Design review of an antibody Fv against YbgC

The target is the acyl-CoA thioester hydrolase YbgC from Shigella flexneri, with this sequence: MNTTLFRWPVRVYYEDTDAGGVVYHASYVAFYERARTEMLRHHHFSQQALMAERVAFVVRKMTVEYYAPARLDDMLEIQTEITSMRGTSLVFTQRIVNAENTLLNEAEVLVVCVDPLKMKPRALPKSIVAEFKQ

The starting binder is an antibody Fv with a heavy chain (HC) and a light chain (LC): VH: QVELVQSGAEVKKPGESLKISCKGSGYPFIFSFFGWVRQAPGKGLEWMGEIRFKNSKTEYSPSFQGQVTISADKSISTAYLQWSSLKASDTAMYYCARTPLGTNSPEYWGQGTLVTVSS VL: DIALTQPASVSGSPGQSITISCTGTSSDVGDFEAVSWYQQHPGKAPKLMIYEVDERPSGVSNRFSGSKSGNTASLTISGLQAEDEADYYCSSFLDDDGSDVFGGGTKLTVL

Backbone model:
């Protein structure tokens, strides 16, 4: 199963870089998280509304490949798609390209739907499945 | 308090058209799924299909695809189930049911609409 | 296609516990994480008793509990009462094809 590719722009700021002027390896993880959040928001799933319905998403596993550095003041495009949905989990496939469309980074992110009050897995809501299943 | 009120019982002949309704109240339904469930006399529950009010997208059970049309009027919070040509085998009780945001289970049910199709 | 198999009937005496099973007949039933149970008295609409395998809606007695093992979900009614006599249906949402399915139903008789 594949969804339409979601694109999100990120400007690299000083806070994202190390002393050498390149993006710190952990900053990419934050960029990916922002993009997943904005993908859900674009489809009218705010984190606040989901929490109110006892729906939260927790990263269980993330695999990140670092191909080339991003640098201070780069305009990045974070590309996000959902490539698998099962019972309680989603897999996001994400990529980061620069303004020249060079692939800098990619990730696969396994996310589990949980009941935030009990902190245990729960079934993906029908609304999520319906929105992202094509 | 959420309430689903269905249209009244119908007595029809084979070949006639029919449209029955399910009106929701007590909650904004824009984010809900409204489903239709058939129960033939003395038989079990059969999921027929549903509509998501947000975008009017429908999903049908394979057994009912092409047999009925599900639609909605968001301005009056009403879902519809429609036949273009009834058959005697369409004689059944028809329930509407609402699945709220964040769930996978129809939680609120209408009172049912009995449809009788006889020659 | 996907089916949920339930026994046609079960019976028990007041005060006893009974269990109704619901077995998926296809490997595509998945993790069986979206299982629900409905109670239906004659002439009435179904009432949701259990969702998400083991969750109770507000207002449902704790005499009703749910569980699963593999592709089999179970509804347990403890302290059986005369008003528990009804038809019980399991149901599942199937994320692979986006459809719901109901089991064939189980008639519970209270002796």
């Amino acid at each position: 199963m594949n969804t339409t590719l979601f694109r999100w722009p990120v400007r690299v700021y000083y806070e994202d870089t190390d002393a050498g002027g390149v993006v710190y390896h952990a900053s990419y993880v934050a960029f990916y998280e922002r993009a997943r959040t904005e993908m859900l928001r674009h489809h009218h799933f705010s984190q606040q509304a989901l929490m109110a319905e006892r729906v939260a998403f927790v990263v269980r596993k993330m695999t990140v490949e670092y191909y080339a550095p991003a640098r201070l003041d780069d305009m990045l495009e974070i590309q996000t798609e959902i490539t698998s949905m099962r019972g309680t989990s989603l897999v996001f496939t994400q990529r980061i390209v620069n303004a020249e469309n060079t692939l800098l980074n990619e990730a696969e992110v396994l996310v589990v739907c949980v009941d935030p009050l009990k902190m245990k897995p729960r079934a993906l809501p029908k609304s999520i499945v319906a929105e992202f299943k094509q | 308090q959420v309430e689903l009120v269905q249209s009244g019982a119908e007595v029809k002949k084979p070949g006639e058209s029919l449209k029955i309704s399910c009106k929701g109240s007590g909650y904004p339904f824009i984010f809900s799924f409204f489903g239709w469930v058939r129960q033939a006399p003395g038989k079990g529950l059969e999921w027929m299909g549903e509509i998501r009010f947000k975008n009017s997208k429908t999903e049908y059970s394979p057994s009912f695809q092409g047999q009925v049309t599900i639609s909605a009027d968001k301005s009056i919070s009403t879902a519809y189930l429609q036949w273009s040509s009834l058959k005697a085998s369409d004689t059944a009780m028809y329930y509407c049911a609402r699945t709220p945001l964040g769930t996978n289970s129809p939680e609120y049910w209408g009172q049912g609409t009995l449809v009788t199709v006889s020659s | 296609d996907i089916a949920l198999t339930q026994p046609a009937s079960v019976s028990g005496s007041p005060g006893q516990s009974i269990t109704i099973s619901c077995t998926g007949t296809s490997s595509d039933v998945g993790d069986f994480e979206a299982v629900s149970w409905y109670q239906q008295h004659p002439g009435k609409a179904p009432k949701l008793m259990i969702y998400e395998v083991d969750e109770r809606p507000s207002g449902v007695s704790n005499r009703f509990s749910g569980s699963k093992s593999g592709n089999t979900a179970s509804l347990t009614i403890s302290g059986l009462q005369a008003e528990d006599e009804a038809d019980y249906y399991c149901s599942s949402f199937l994320d692979d094809d986006g459809s719901d399915v109901f089991g064939g139903g189980t008639k519970l008789t209270v002796l």

The site spans three stretches of YbgC: H43 to V55, M85 to T88, and a lysine-rich run from K118 to K133. Binder residues carry an HC or LC label, target residues carry none, and numbering is sequential along each chain. All structures and binding effects described here are computed predictions rather than measurements.

In the starting model, K126 forms salt bridges with HC E50 and LC D100 and lies against HC F33, HC N104 and LC F93. Acidic residues of LC CDR2 pair with K118, K120 and R122, while basic residues of HC CDR2 pair with E131. Each trial mutates the best design so far, the incumbent, and is judged against it.

Trial 1, HC L101Y + LC D31H + LC F93E, gives a predicted loss. In the incumbent, HC L101 rests against E53, LC D31 grazes G87 and T88, and LC F93 covers K126 and V129. The mutant cannot be placed reliably, so its contacts are unknown. Putting a charge beside the nonpolar V129 is plausibly costly, but any of the mutations could be responsible.

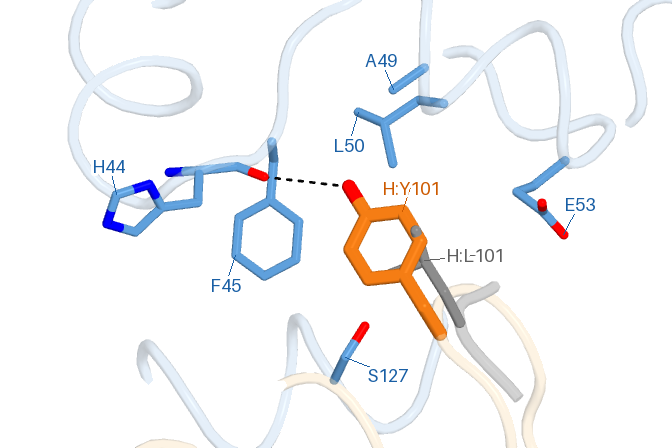
HC L101Y near L50, E53 and S127, with the old side chain gray, the new one orange and target residues blue. The close-ups each come from a single predicted structure, whose polar contacts are dashed; the text goes by what most predictions agree on, which may be fewer bonds.

Trial 2, LC E33I + LC A34Y + LC D96S, brings a predicted gain and becomes the incumbent. LC I33 sits against G87 and A123, where the glutamate met T88. LC A34 only brushed A123, whereas the tyrosine contacts A123 and K126 and hydrogen bonds to the L124 backbone. LC position 96 stays marginal at K133. Better filling around A123 is the likely benefit, though no mutation is isolated.

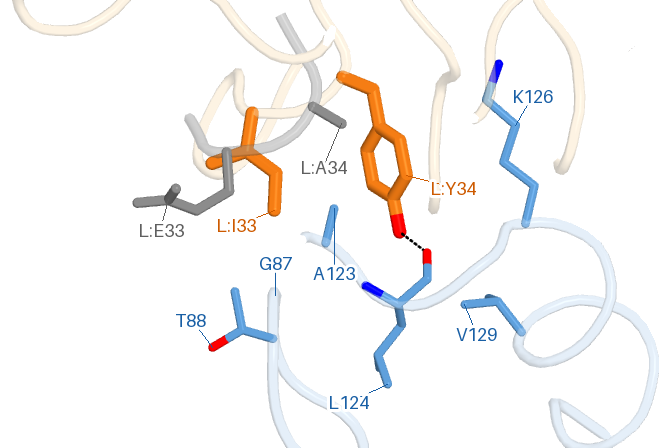
LC E33I + LC A34Y beside G87, T88, A123, L124 and K126.

Trial 3 tests HC L101I + LC Y34D, and the predicted loss is large. The incumbent's HC L101 touches E53 and P125 and bonds through its backbone to R122, while LC Y34 spans A123, L124 and K126. No dependable pose emerges for the mutant. Aspartate is probably too short to replace the tyrosine, and the branching of isoleucine may also disturb HC CDR3.

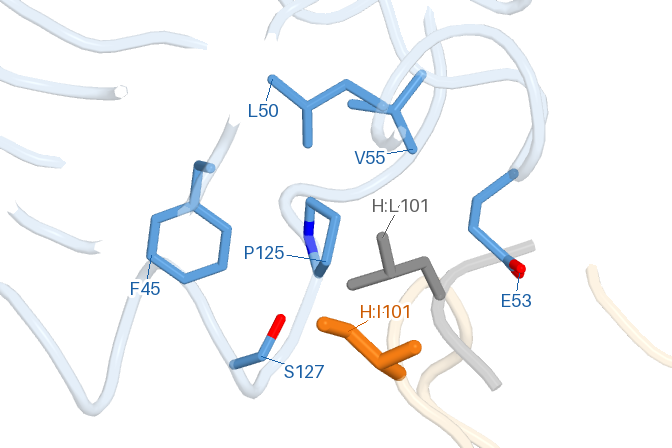
HC L101I among L50, E53, V55 and P125.

In trial 4, HC S105W produces a large predicted loss. The serine has no persistent target contact, and the tryptophan variant yields no trustworthy complex, so contacts do not explain the result. One possibility is that the bulky indole distorts HC CDR3 or crowds its neighbours.

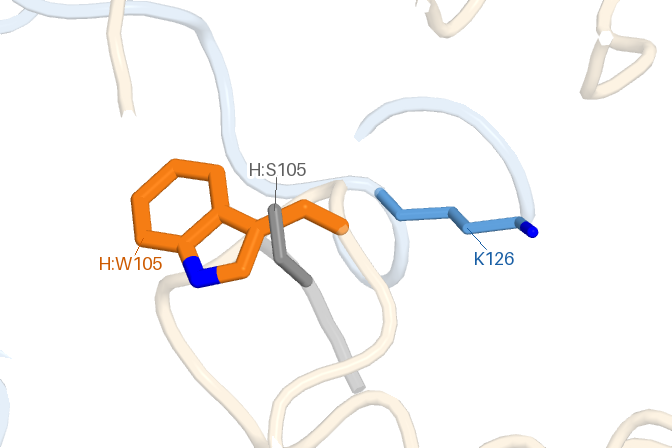
HC S105W shown with target K126.

Trial 5, LC Y34E + LC E55Y, comes out as a predicted loss. LC E34 still reaches A123 but gives up the K126 contact and the bond to the L124 backbone. LC Y55 lies along D115, K118 and K120, without the salt bridges that glutamate made to those lysines. Both mutations remove specific polar interactions, and either could account for the decline.

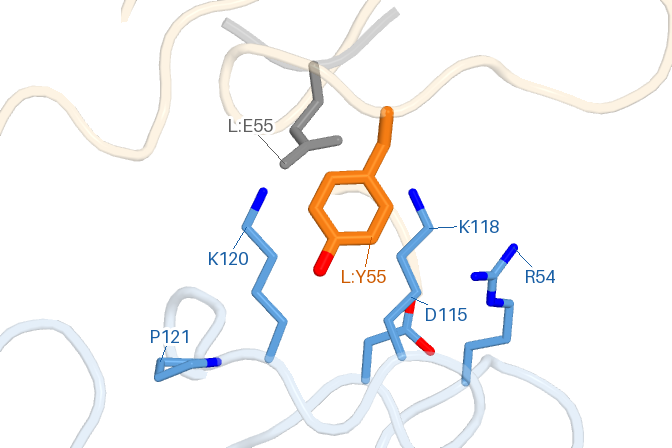
LC E55Y next to D115, K118 and K120.

Trial 6, HC P100Y, leaves predicted binding about the same, and the incumbent stays. Proline only skims E53, while tyrosine settles against it. Elsewhere HC L101 gains L50 but loses P125, and HC F31 loses A49, so the added contacts may simply be offset.

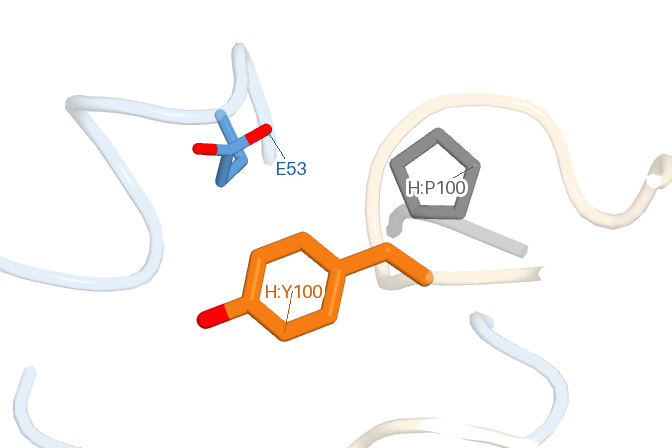
HC P100Y shown with target E53.

With HC L101T, trial 7 shows a predicted loss. Threonine keeps the contact with E53 but loses P125 and the backbone hydrogen bond to R122. HC F31 also moves off H44, F45 and A49. This suggests that a short side chain, branched close to the backbone, seats the loop less well than leucine does.

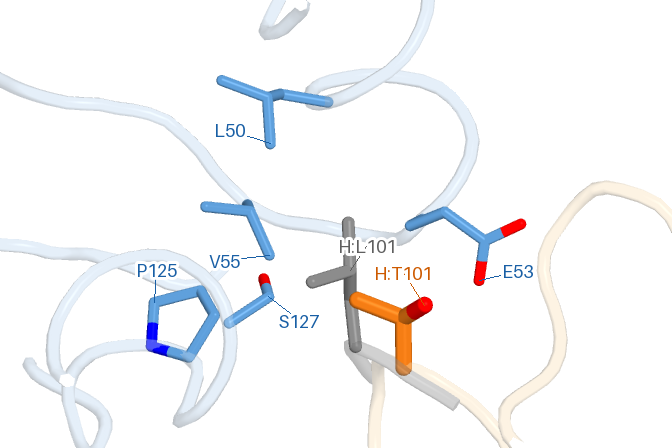
HC L101T among L50, E53, P125 and S127.

Trial 8, LC D95M, yields a predicted gain and is carried forward. In the incumbent, the aspartate offers a backbone hydrogen bond to K133. Methionine trades this for contact with M85, R86 and V129. Its flexible, nonpolar side chain probably suits a patch built from methionine, valine and the aliphatic stem of arginine, and it avoids the cost of stripping water from a carboxylate.

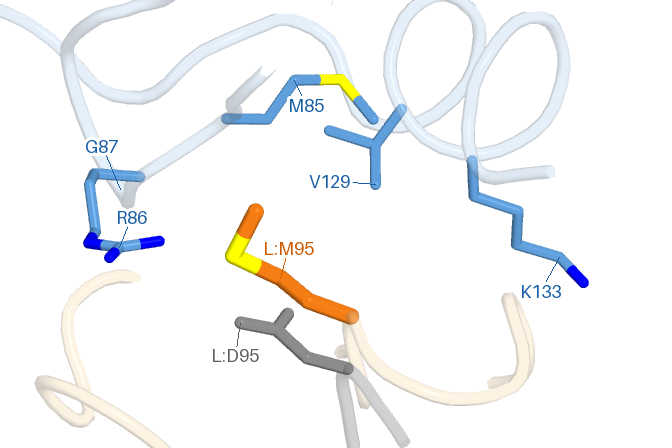
LC D95M beside M85, R86, V129 and K133.

Trial 9 combines HC R52F + LC D97Y for a large predicted loss. Both original residues are peripheral in the incumbent, HC R52 near F45, S127 and E131, and LC D97 near K133. The mutant has no reliable placement, and those faint contacts do not explain so large an effect.

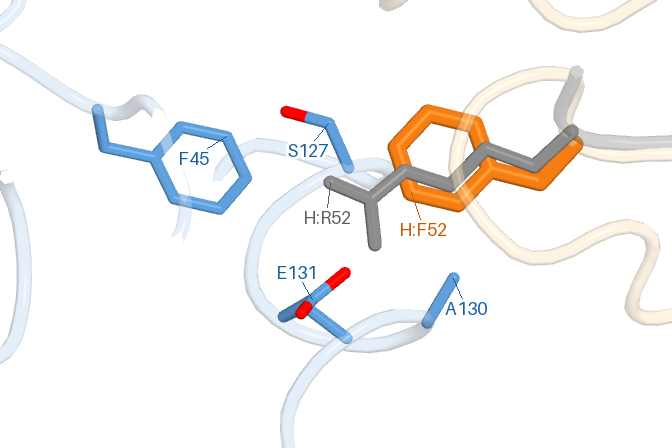
HC R52F near F45, S127 and E131, with the old binder laid onto the new pose.

Trial 10, LC E52N, makes no appreciable predicted difference and is not kept. Glutamate lies against R122 and A123 and hydrogen bonds to the A123 backbone, whereas asparagine hardly reaches either residue. New contacts from HC R52 to A130 may compensate, or the glutamate may contribute less than its position suggests.

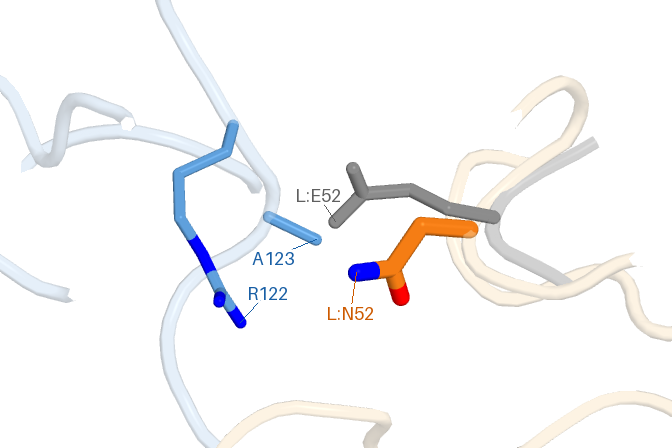
LC E52N beside R122 and A123.

Trial 11 takes HC R52F alone, and the prediction is essentially unchanged, so arginine stays. Phenylalanine rests on S127, which arginine only approached. Because the incumbent is the same as in trial 9, that earlier loss points to LC D97Y, either by itself or in combination with HC R52F.

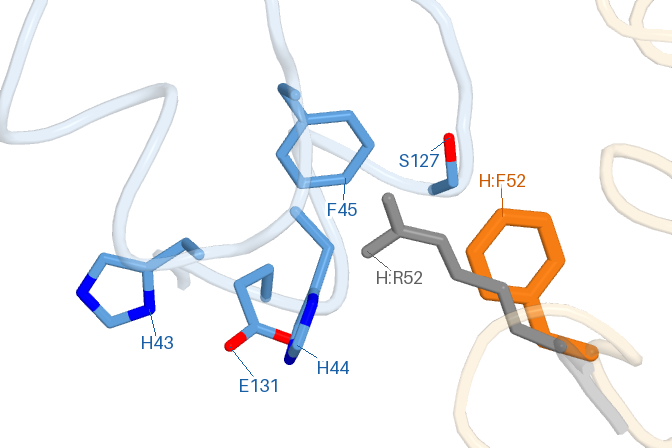
HC R52F near H43, H44, F45, S127 and E131.

Trial 12, HC N55S + LC I33M, results in a predicted loss. HC position 55 remains at the fringe of E131. LC M33 keeps the isoleucine's contacts with G87 and A123 and adds T88. However, the salt bridge from HC E50 to K126 disappears, and LC E52 loses its packing against R122 and A123. The longer methionine may displace its neighbours, although its effect cannot be separated from the serine's.

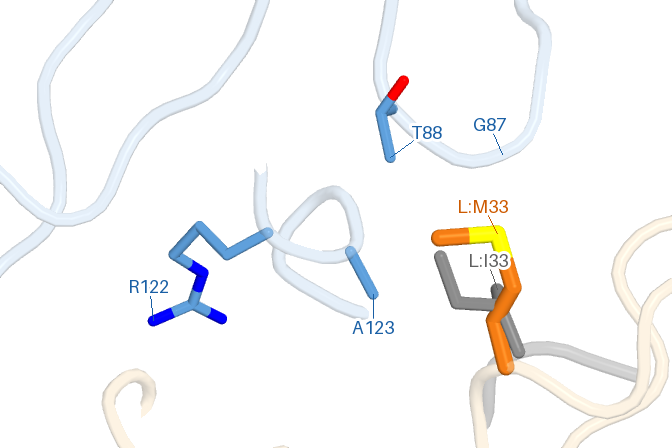
LC I33M beside G87, T88, R122 and A123.

Trial 13, HC L101H + HC G102R, delivers a predicted gain and becomes the incumbent. HC H101 retains the E53 contact and the backbone bond to R122, exchanges P125 for L50, and adds a hydrogen bond to S127. HC R102 preserves glycine's backbone bonds to E53 and R122 while also lying against E53. Histidine plausibly suits this partly polar surface because it can both pack and hydrogen bond, and arginine brings positive charge near an acid. Neither is tested alone, so the credit belongs to the pair.

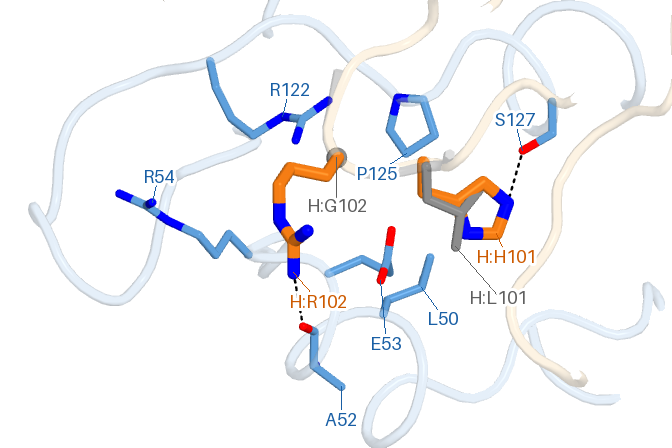
HC L101H + HC G102R among L50, E53, R122, P125 and S127.

In trial 14, HC I30L is predicted to be about neutral and is not adopted. Isoleucine touches E53, while leucine makes no lasting target contact. HC Y27 picks up E53 instead, which may make up for it.

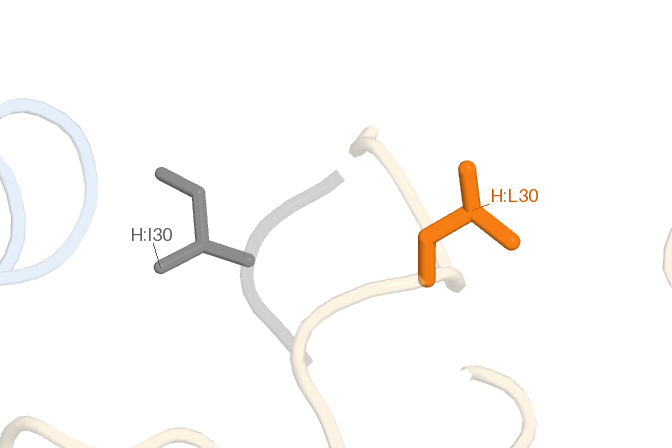
HC I30L, with the old binder laid onto the new pose and no target residue close enough to draw.

Trial 15, HC P106F, shows neither a clear predicted gain nor a loss, and the incumbent stands. Neither side chain engages the target steadily. Contacts shift elsewhere, with HC F29 reaching E53 and HC E50 losing its salt bridge to K126, apparently to little net effect.

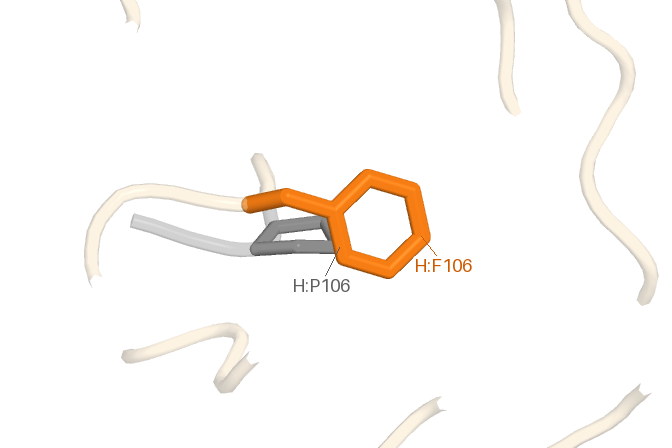
HC P106F, with no target residue close enough to draw.

The best design is the one from trial 13, a large predicted gain over the start with a confidently modelled interface. It carries HC L101H + HC G102R + LC E33I + LC A34Y + LC D95M + LC D96S.

Its sequence is: VH: QVELVQSGAEVKKPGESLKISCKGSGYPFIFSFFGWVRQAPGKGLEWMGEIRFKNSKTEYSPSFQGQVTISADKSISTAYLQWSSLKASDTAMYYCARTPHRTNSPEYWGQGTLVTVSS VL: DIALTQPASVSGSPGQSITISCTGTSSDVGDFIYVSWYQQHPGKAPKLMIYEVDERPSGVSNRFSGSKSGNTASLTISGLQAEDEADYYCSSFLMSDGSDVFGGGTKLTVL

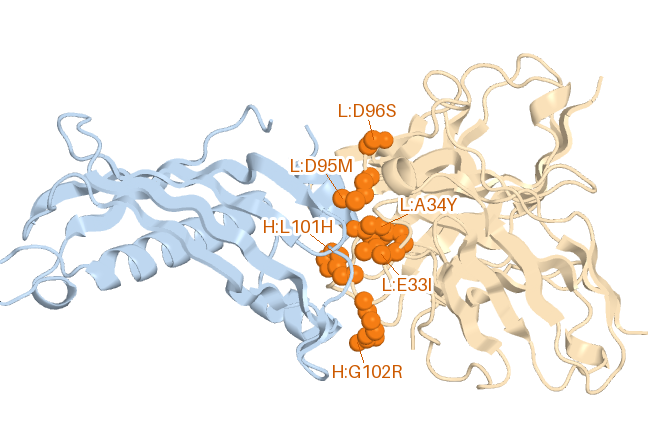
The whole final complex, with the target pale blue, the binder pale orange and side chains that differ from the start as orange spheres.

The predictions favor a binder that follows the target from R122 to S127 with hydrogen bonds and covers the nonpolar surface alongside. The clearest single preference is for methionine over aspartate at LC 95, against M85, R86 and V129. With support from combined mutations, they also favor a compact hydrophobic residue at LC 33, a tyrosine at LC 34 that reaches the L124 backbone, and histidine with arginine at HC 101 and 102, facing L50, E53 and S127.

In the best model, HC F33, HC N104 and LC F93 surround K126, with HC E50 and LC D100 matching its charge, although the HC E50 bridge can lapse without a net predicted loss. LC E55 pairs with K118 and K120, and basic HC CDR2 residues meet E131. The predictions argue against threonine at HC 101 and tryptophan at HC 105 and, less directly, against acids at LC 34 or LC 93 and tyrosine at LC 97. The aromatic residues tried at HC 52, HC 100 and HC 106 are tolerated individually but bring no predicted gain.